The binder covers one helix of a rhodanese domain-containing protein from Gordonia, along with a neighbouring strand and loops. The helix presents two tryptophans and two histidines among smaller or polar side chains.

Target sequence: MTASVVSSALAPSAASVFAVAPPTVAPAPSAPLSLRVEDYASAVAAGATPVDVRSHRRRQLDGALFGALAIDAVEVLDRLTPDTPDSLRTARPDSRWVLVSEDGHEAEWLAWHLQARGVHGAVFVVGGHRRMRSARVNGRIRPDDLAVISAHES

The starting design is a helical minibinder of 68 residues: PSPLAQHFRGIANEIAANAERPESLSELARLARGDGRELVEEIRTSTDDATIIRAFERLRELYFRRYR

Predicted structure:
Amino acid sequence: MTASVVSSALAPSAASVFAVAPPTVAPAPSAPLSLRVEDYASAVAAGATPVDVRSHRRRQLDGALFGALAIDAVEVLDRLTPDTPDSLRTARPDSRWVLVSEDGHEAEWLAWHLQARGVHGAVFVVGGHRRMRSARVNGRIRPDDLAVISAHES
Amino acid sequence: PSPLAQHFRGIANEIAANAERPESLSELARLARGDGRELVEEIRTSTDDATIIRAFERLRELYFRRYR
């Protein structure tokens, strides 16, 4: 019945990792959780909040993601799960998060975890920051979208 | 199942449902149609918490090995 009890009893950090599981069972979302790089700027312009889940060191090496919250992957679930002691004040069940990891894979797993916790607006960028850099969307909105957004801000 | 095992099962159920959607770009959903299919099914159907947790960890490991 009780899983991983041996592992938890012998490893102090294992108990804290598994204790984060949410109690709430939310209806399964039907929407895709993936976002293509070319759709990133449009999603942000429509009000989704980009979240750079790369480590601080990776952001220093490869550049920060413009306009994104910087939340290291290990903190994402605590900070973006609504109604927890460490939740951001803007973390609501209807929040729209665009998660960006280095190659998209860690962000995908975080998005699945968030959706299972009721945050159905959590999506990840396919290919991550690496693909965004290749497509010249590396922390910048695509050139055409940037021109439109600049016009709105003026 | 424990809260953690229920959480992992919830994820597996979402993955399985997403695997039926052709518009999904999720690599995990694609894995669930192939090499990870039995692991996803084990998470969804097992009555043993330890089995669910191990299967989820193996699914994660399979995913990251494939794309590492």

All structures and binding effects described here are computed, and however plausible, none has been measured. Each variant is made from the working design, the best so far, and compared with it.

Ser26Val + Leu28Ile alters the binder where a loop enters helix 2. Ser26 hydrogen-bonds to target Glu108, as does the backbone of Leu28, whose side chain lies against target Trp109 and Trp112. One would expect this variant to bind more weakly than the working design. It has no reliable modelled pose. Losing the serine hydroxyl may be responsible, but the two mutations cannot be separated.

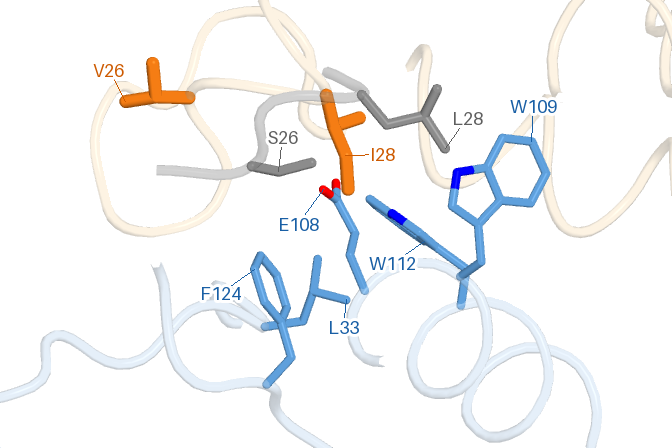
Ser26Val + Leu28Ile laid onto the earlier pose, with old side chains gray, new ones orange, and target residues including Glu108, Trp109 and Trp112 blue. These views use one predicted model apiece and draw its polar contacts as dashes; the text goes by what most predictions agree on, which may be fewer bonds.

Leu59Ile + Arg60Leu changes helix 4, where Leu59 grazes target Trp109 and Arg60 rests against it. This form is predicted to perform worse than the working design. Its placement is uncertain, so contacts offer no explanation.

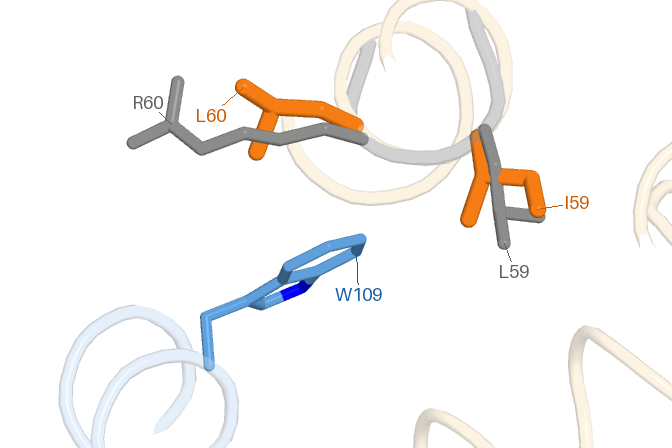
Leu59Ile + Arg60Leu on the earlier pose, beside target Trp109.

Leu28Ala shortens the helix 2 side chain that meets target Trp109 and Trp112. The prediction is that it greatly strengthens binding, and it joins the working design. Ala28 keeps the backbone bond to Glu108 and the contact with Trp112, while binder Tyr63 gains a hydrogen bond to target His105. A small side chain may let the binder settle better around the tryptophans.

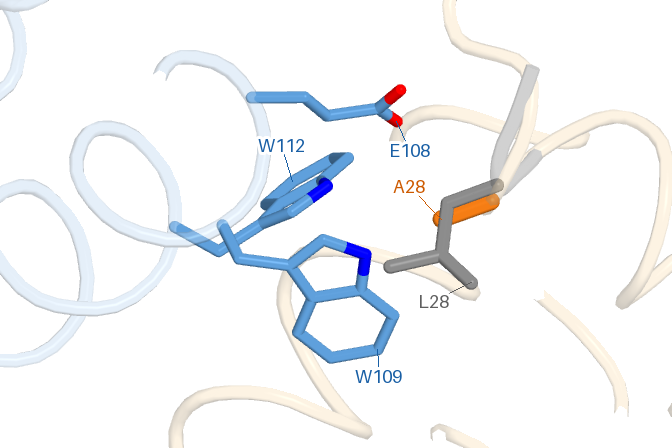
Leu28Ala with target Glu108, Trp109 and Trp112.

Asn18Gln lengthens a helix 1 residue that touches target Trp112. The predicted effect is that binding gets much weaker. Gln18 meets target Leu33 instead, suggesting that the shorter amide fits this spot better.

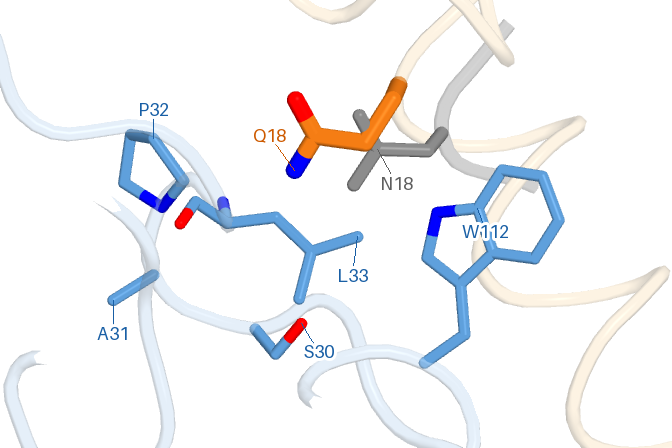
Asn18Gln with target Pro32, Leu33 and Trp112.

Arg60Phe + Tyr63Ser replaces the arginine lying on target Trp109 and a helix 4 tyrosine that touches the same ring and hydrogen-bonds to target His105 and Glu108. After these mutations, the binder is expected to bind far more loosely. No dependable pose emerges. Serine has neither the ring nor the reach of tyrosine, a plausible cause, though Phe60 may contribute.

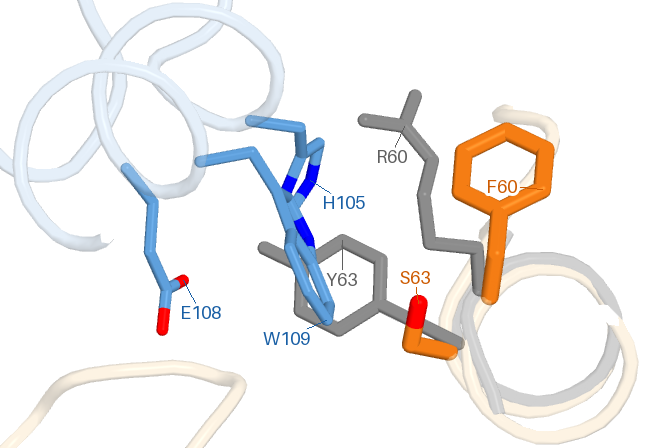
Arg60Phe + Tyr63Ser on the earlier pose, with target His105, Glu108 and Trp109.

Glu27Pro affects a helix 2 residue whose backbone hydrogen-bonds to target Glu108. This variant is expected to bind much more weakly than the working design. It cannot be placed with confidence. Proline has no backbone NH to donate, which probably removes that bond.

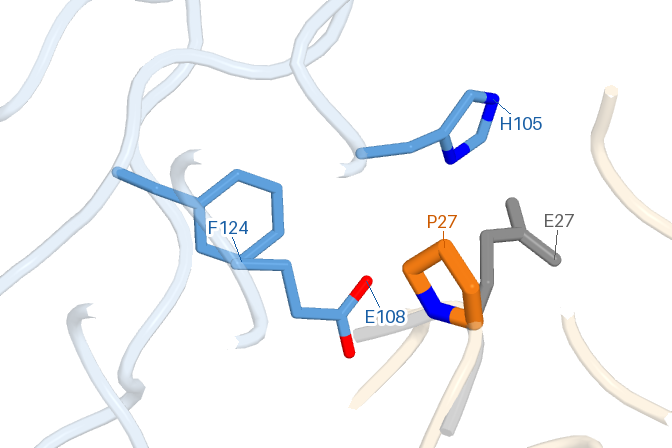
Glu27Pro on the earlier pose, with target His105, Glu108 and Phe124.

Glu14Leu replaces a helix 1 glutamate that hydrogen-bonds to target Ser30 and leans on Trp112. This form is predicted to perform far better and becomes the working design. Leu14 gives up the hydrogen bond but contacts target Trp112, Gln115 and Ala116. This largely nonpolar patch probably suits leucine better than a carboxylate, which is costly to strip of water.

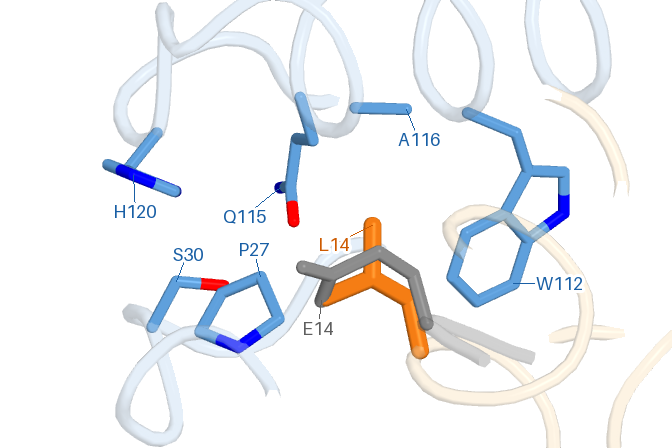
Glu14Leu with target Ser30, Trp112, Gln115 and Ala116.

Glu23Asp + Phe64Pro changes a loop residue touching target Pro32 and a helix 4 ring touching target His105 and Trp109. The prediction is that the pair greatly weakens binding. The pose is unresolved. Proline removes the aromatic surface and may distort the helix, although its effect is not isolated from that of Asp23.

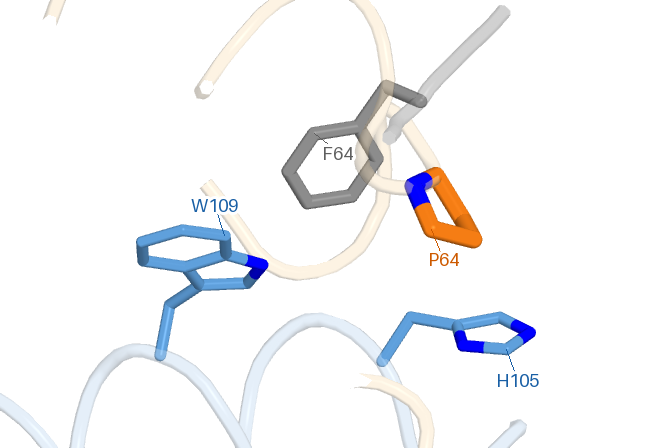
Phe64Pro on the earlier pose, with target His105 and Trp109.

Asn18Gln + Ala28Ile enlarges two binder residues that sit against target Trp112. The effect is that predicted binding gets much weaker. Both still touch Trp112, and Ile28 also presses on target Glu108 and Trp109, but binder Ile15 loses Trp109 and binder Glu23 loses target Pro32. Crowding at position 28 is possible, yet Asn18Gln was already very unfavorable alone.

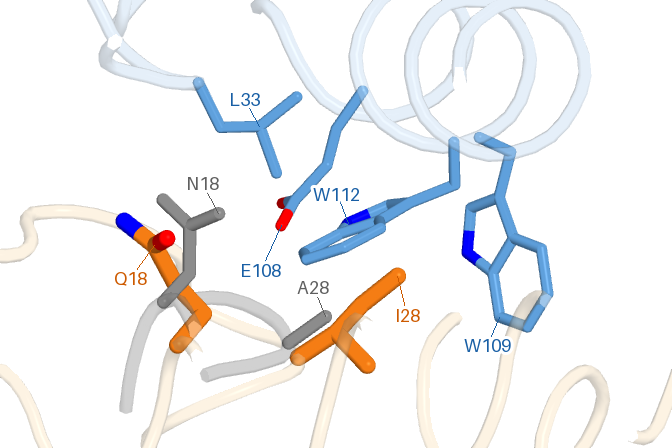
Asn18Gln + Ala28Ile with target Leu33, Glu108, Trp109 and Trp112.

Leu59Phe + Arg60Glu swaps two residues that now both rest on target Trp109. Afterwards, the binder is predicted to bind about as before, and the working design stands. Both replacements touch Trp109, and Glu60 hydrogen-bonds to it. Elsewhere, gains and losses may cancel: binder Phe64 reaches target Glu106, for example, while binder Ile15 leaves Trp109.

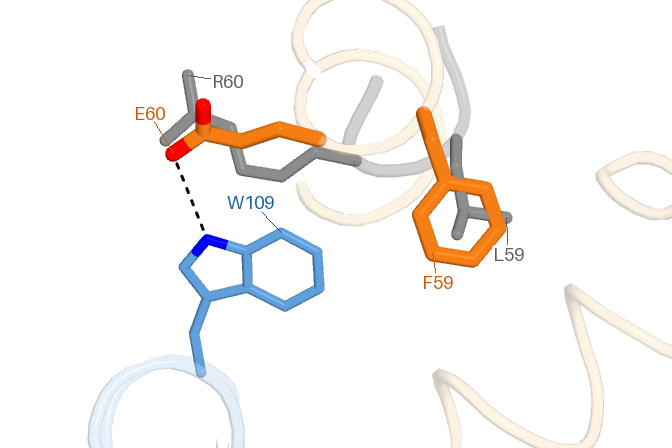
Leu59Phe + Arg60Glu beside target Trp109.

Arg21Ala trims a loop arginine that hydrogen-bonds to the backbone of target Ser30. This variant is expected to bind much more weakly. Ala21 makes no lasting contact and the binder shifts, separating its Leu14 from target Ala116 and breaking the backbone bond from its Leu25 to target Ser34. The arginine may help hold the binder in register.

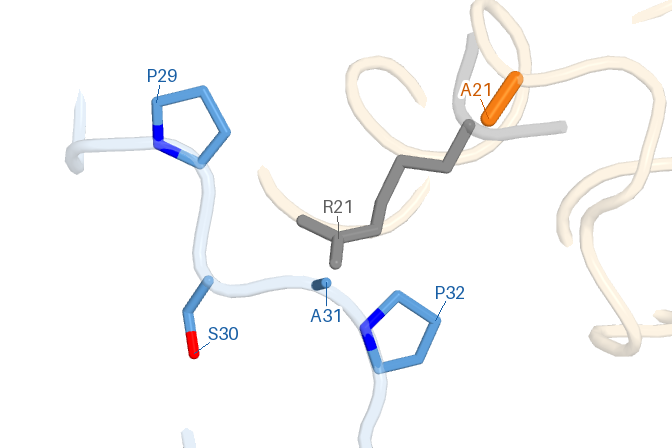
Arg21Ala with target Pro29, Ser30, Ala31 and Pro32.

Arg60Ile + Tyr67Thr replaces the arginine on target Trp109 and a tyrosine near the binder's end that touches target His105. This form is predicted to perform better, and both mutations are carried forward. Each new residue keeps the same partner, while binder Ala28 gains contact with Trp109 and binder Glu23 leaves target Pro32. Compact side chains may seat the binder better, but neither mutation can be credited alone.

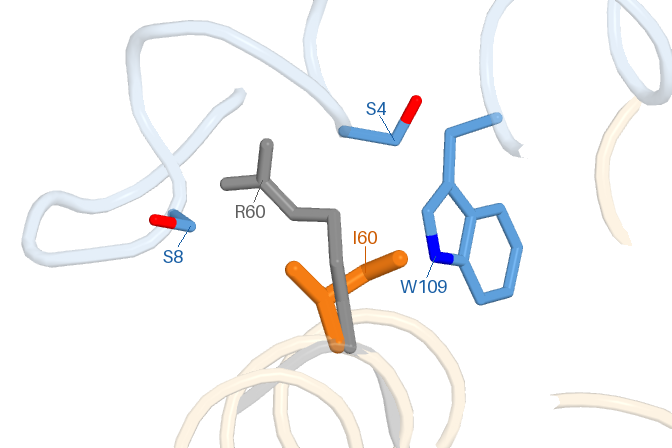
Arg60Ile with target Ser4, Ser8 and Trp109, the old binder laid onto the new pose.

Tyr63Val removes the tyrosine that hydrogen-bonds to target His105 and Glu108 and lies against Trp109. The prediction is that it sharply weakens binding. Modelling finds no convincing pose, presumably because short, branched valine can neither span these residues nor form the side-chain bonds.

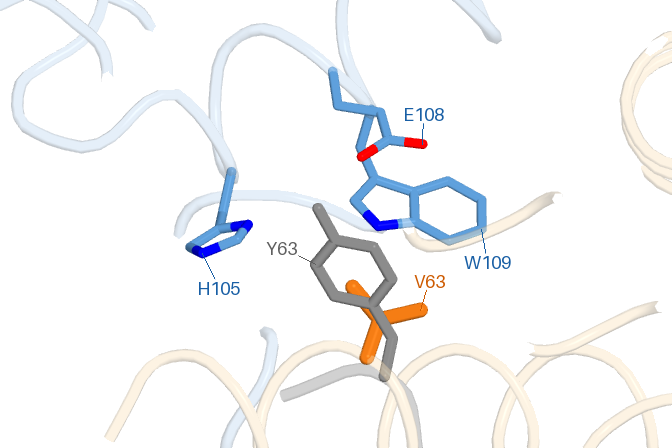
Tyr63Val on the earlier pose, with target His105, Glu108 and Trp109.

Tyr63Leu puts a longer aliphatic side chain in place of the same tyrosine, among target His105, Glu108 and Trp109. The expected effect is that binding gets far weaker. The pose is again uncertain, and the outcome suggests that hydrophobic bulk cannot substitute for a ring bearing a hydroxyl.

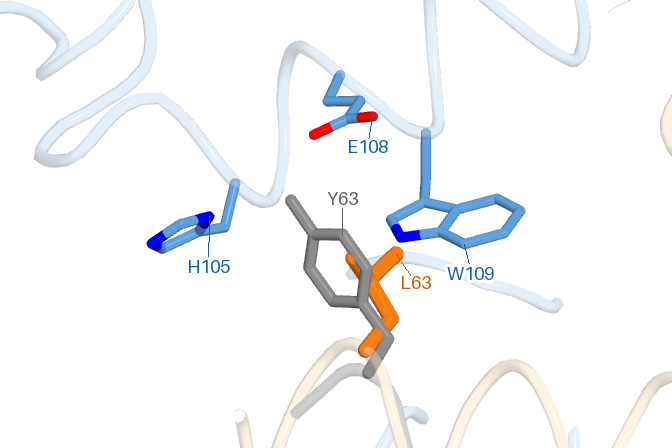
Tyr63Leu on the earlier pose, with target His105, Glu108 and Trp109.

His7Ile changes a helix 1 histidine that hydrogen-bonds to target His113 and touches Ala116 and Arg117. After this mutation, the binder is predicted to bind much as before, so the working design keeps His7. Ile7 retains Ala116 and Arg117, and a shift in pose brings binder Phe8 onto His113, perhaps offsetting the lost bond.

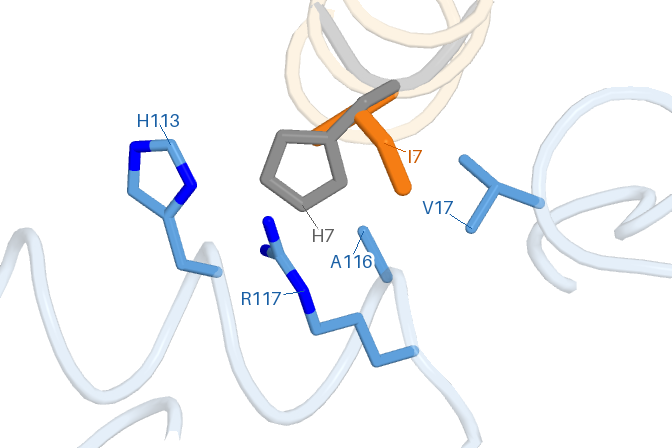
His7Ile with target His113, Ala116 and Arg117, the old binder laid onto the new pose.

Tyr63Arg + Phe64Leu replaces both rings lying against target His105 and Trp109, including the tyrosine bonded to Glu108. One would expect this variant to bind far more weakly. In a shifted pose, Arg63 bonds to the His105 backbone and touches both target tryptophans but misses Glu108, while Leu64 only brushes target Leu10. Binder Ile15 loses contact with target Trp109, and binder Asn18 with target Trp112, so the two replaced rings may together help orient the whole binder.

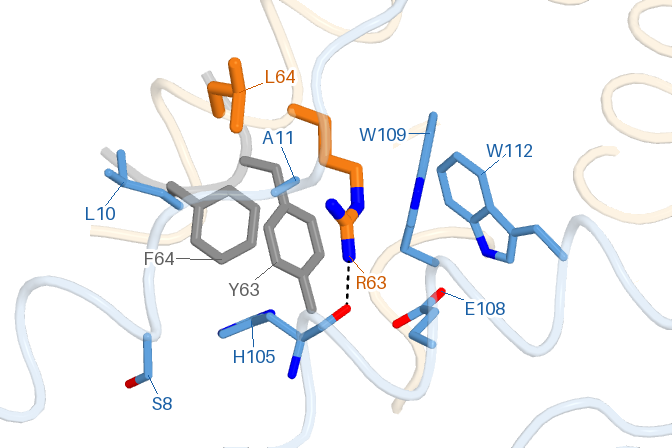
Tyr63Arg + Phe64Leu with target Leu10, His105, Glu108, Trp109 and Trp112.

The best design overall carries Glu14Leu + Leu28Ala + Arg60Ile + Tyr67Thr. Its interface is confidently modelled, and it is predicted to bind far better than the start.

Final sequence: PSPLAQHFRGIANLIAANAERPESLSEAARLARGDGRELVEEIRTSTDDATIIRAFERLIELYFRRTR

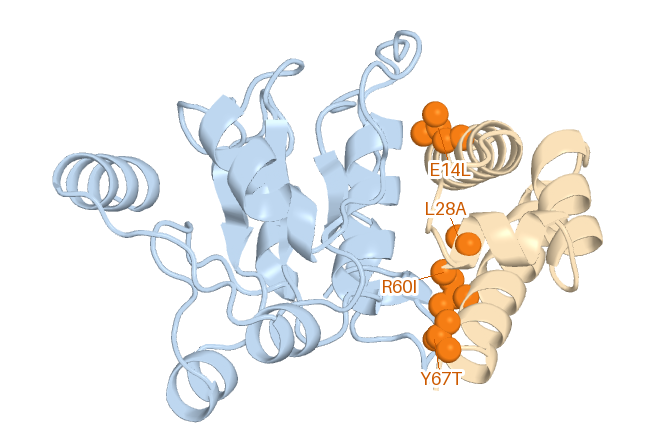
The final complex, with the target pale blue, the binder pale orange and side chains that differ from the start as orange spheres.

The predictions favor a close, mostly nonpolar fit around target Trp109 and Trp112, supplied by binder Ile11, Leu14, Ile15, Ala28, Phe56, Leu59, Ile60 and Phe64. The clearest preferences are leucine over glutamate at 14 and alanine over leucine at 28. They also favor keeping the hydrogen bonds to target Glu108 from binder Ser26, Tyr63 and the backbone at 27 and 28, along with the short amide of Asn18. Binder Arg21 is favored over alanine, although it has no steady contact in the final model.

Binder position 7 tolerates isoleucine, and results at 59 and 60 depend on the combination. The predictions argue against proline at 27, glutamine at 18 and an aliphatic residue in place of Tyr63. They also disfavor losing the ring at 64, though that evidence comes only from paired mutations.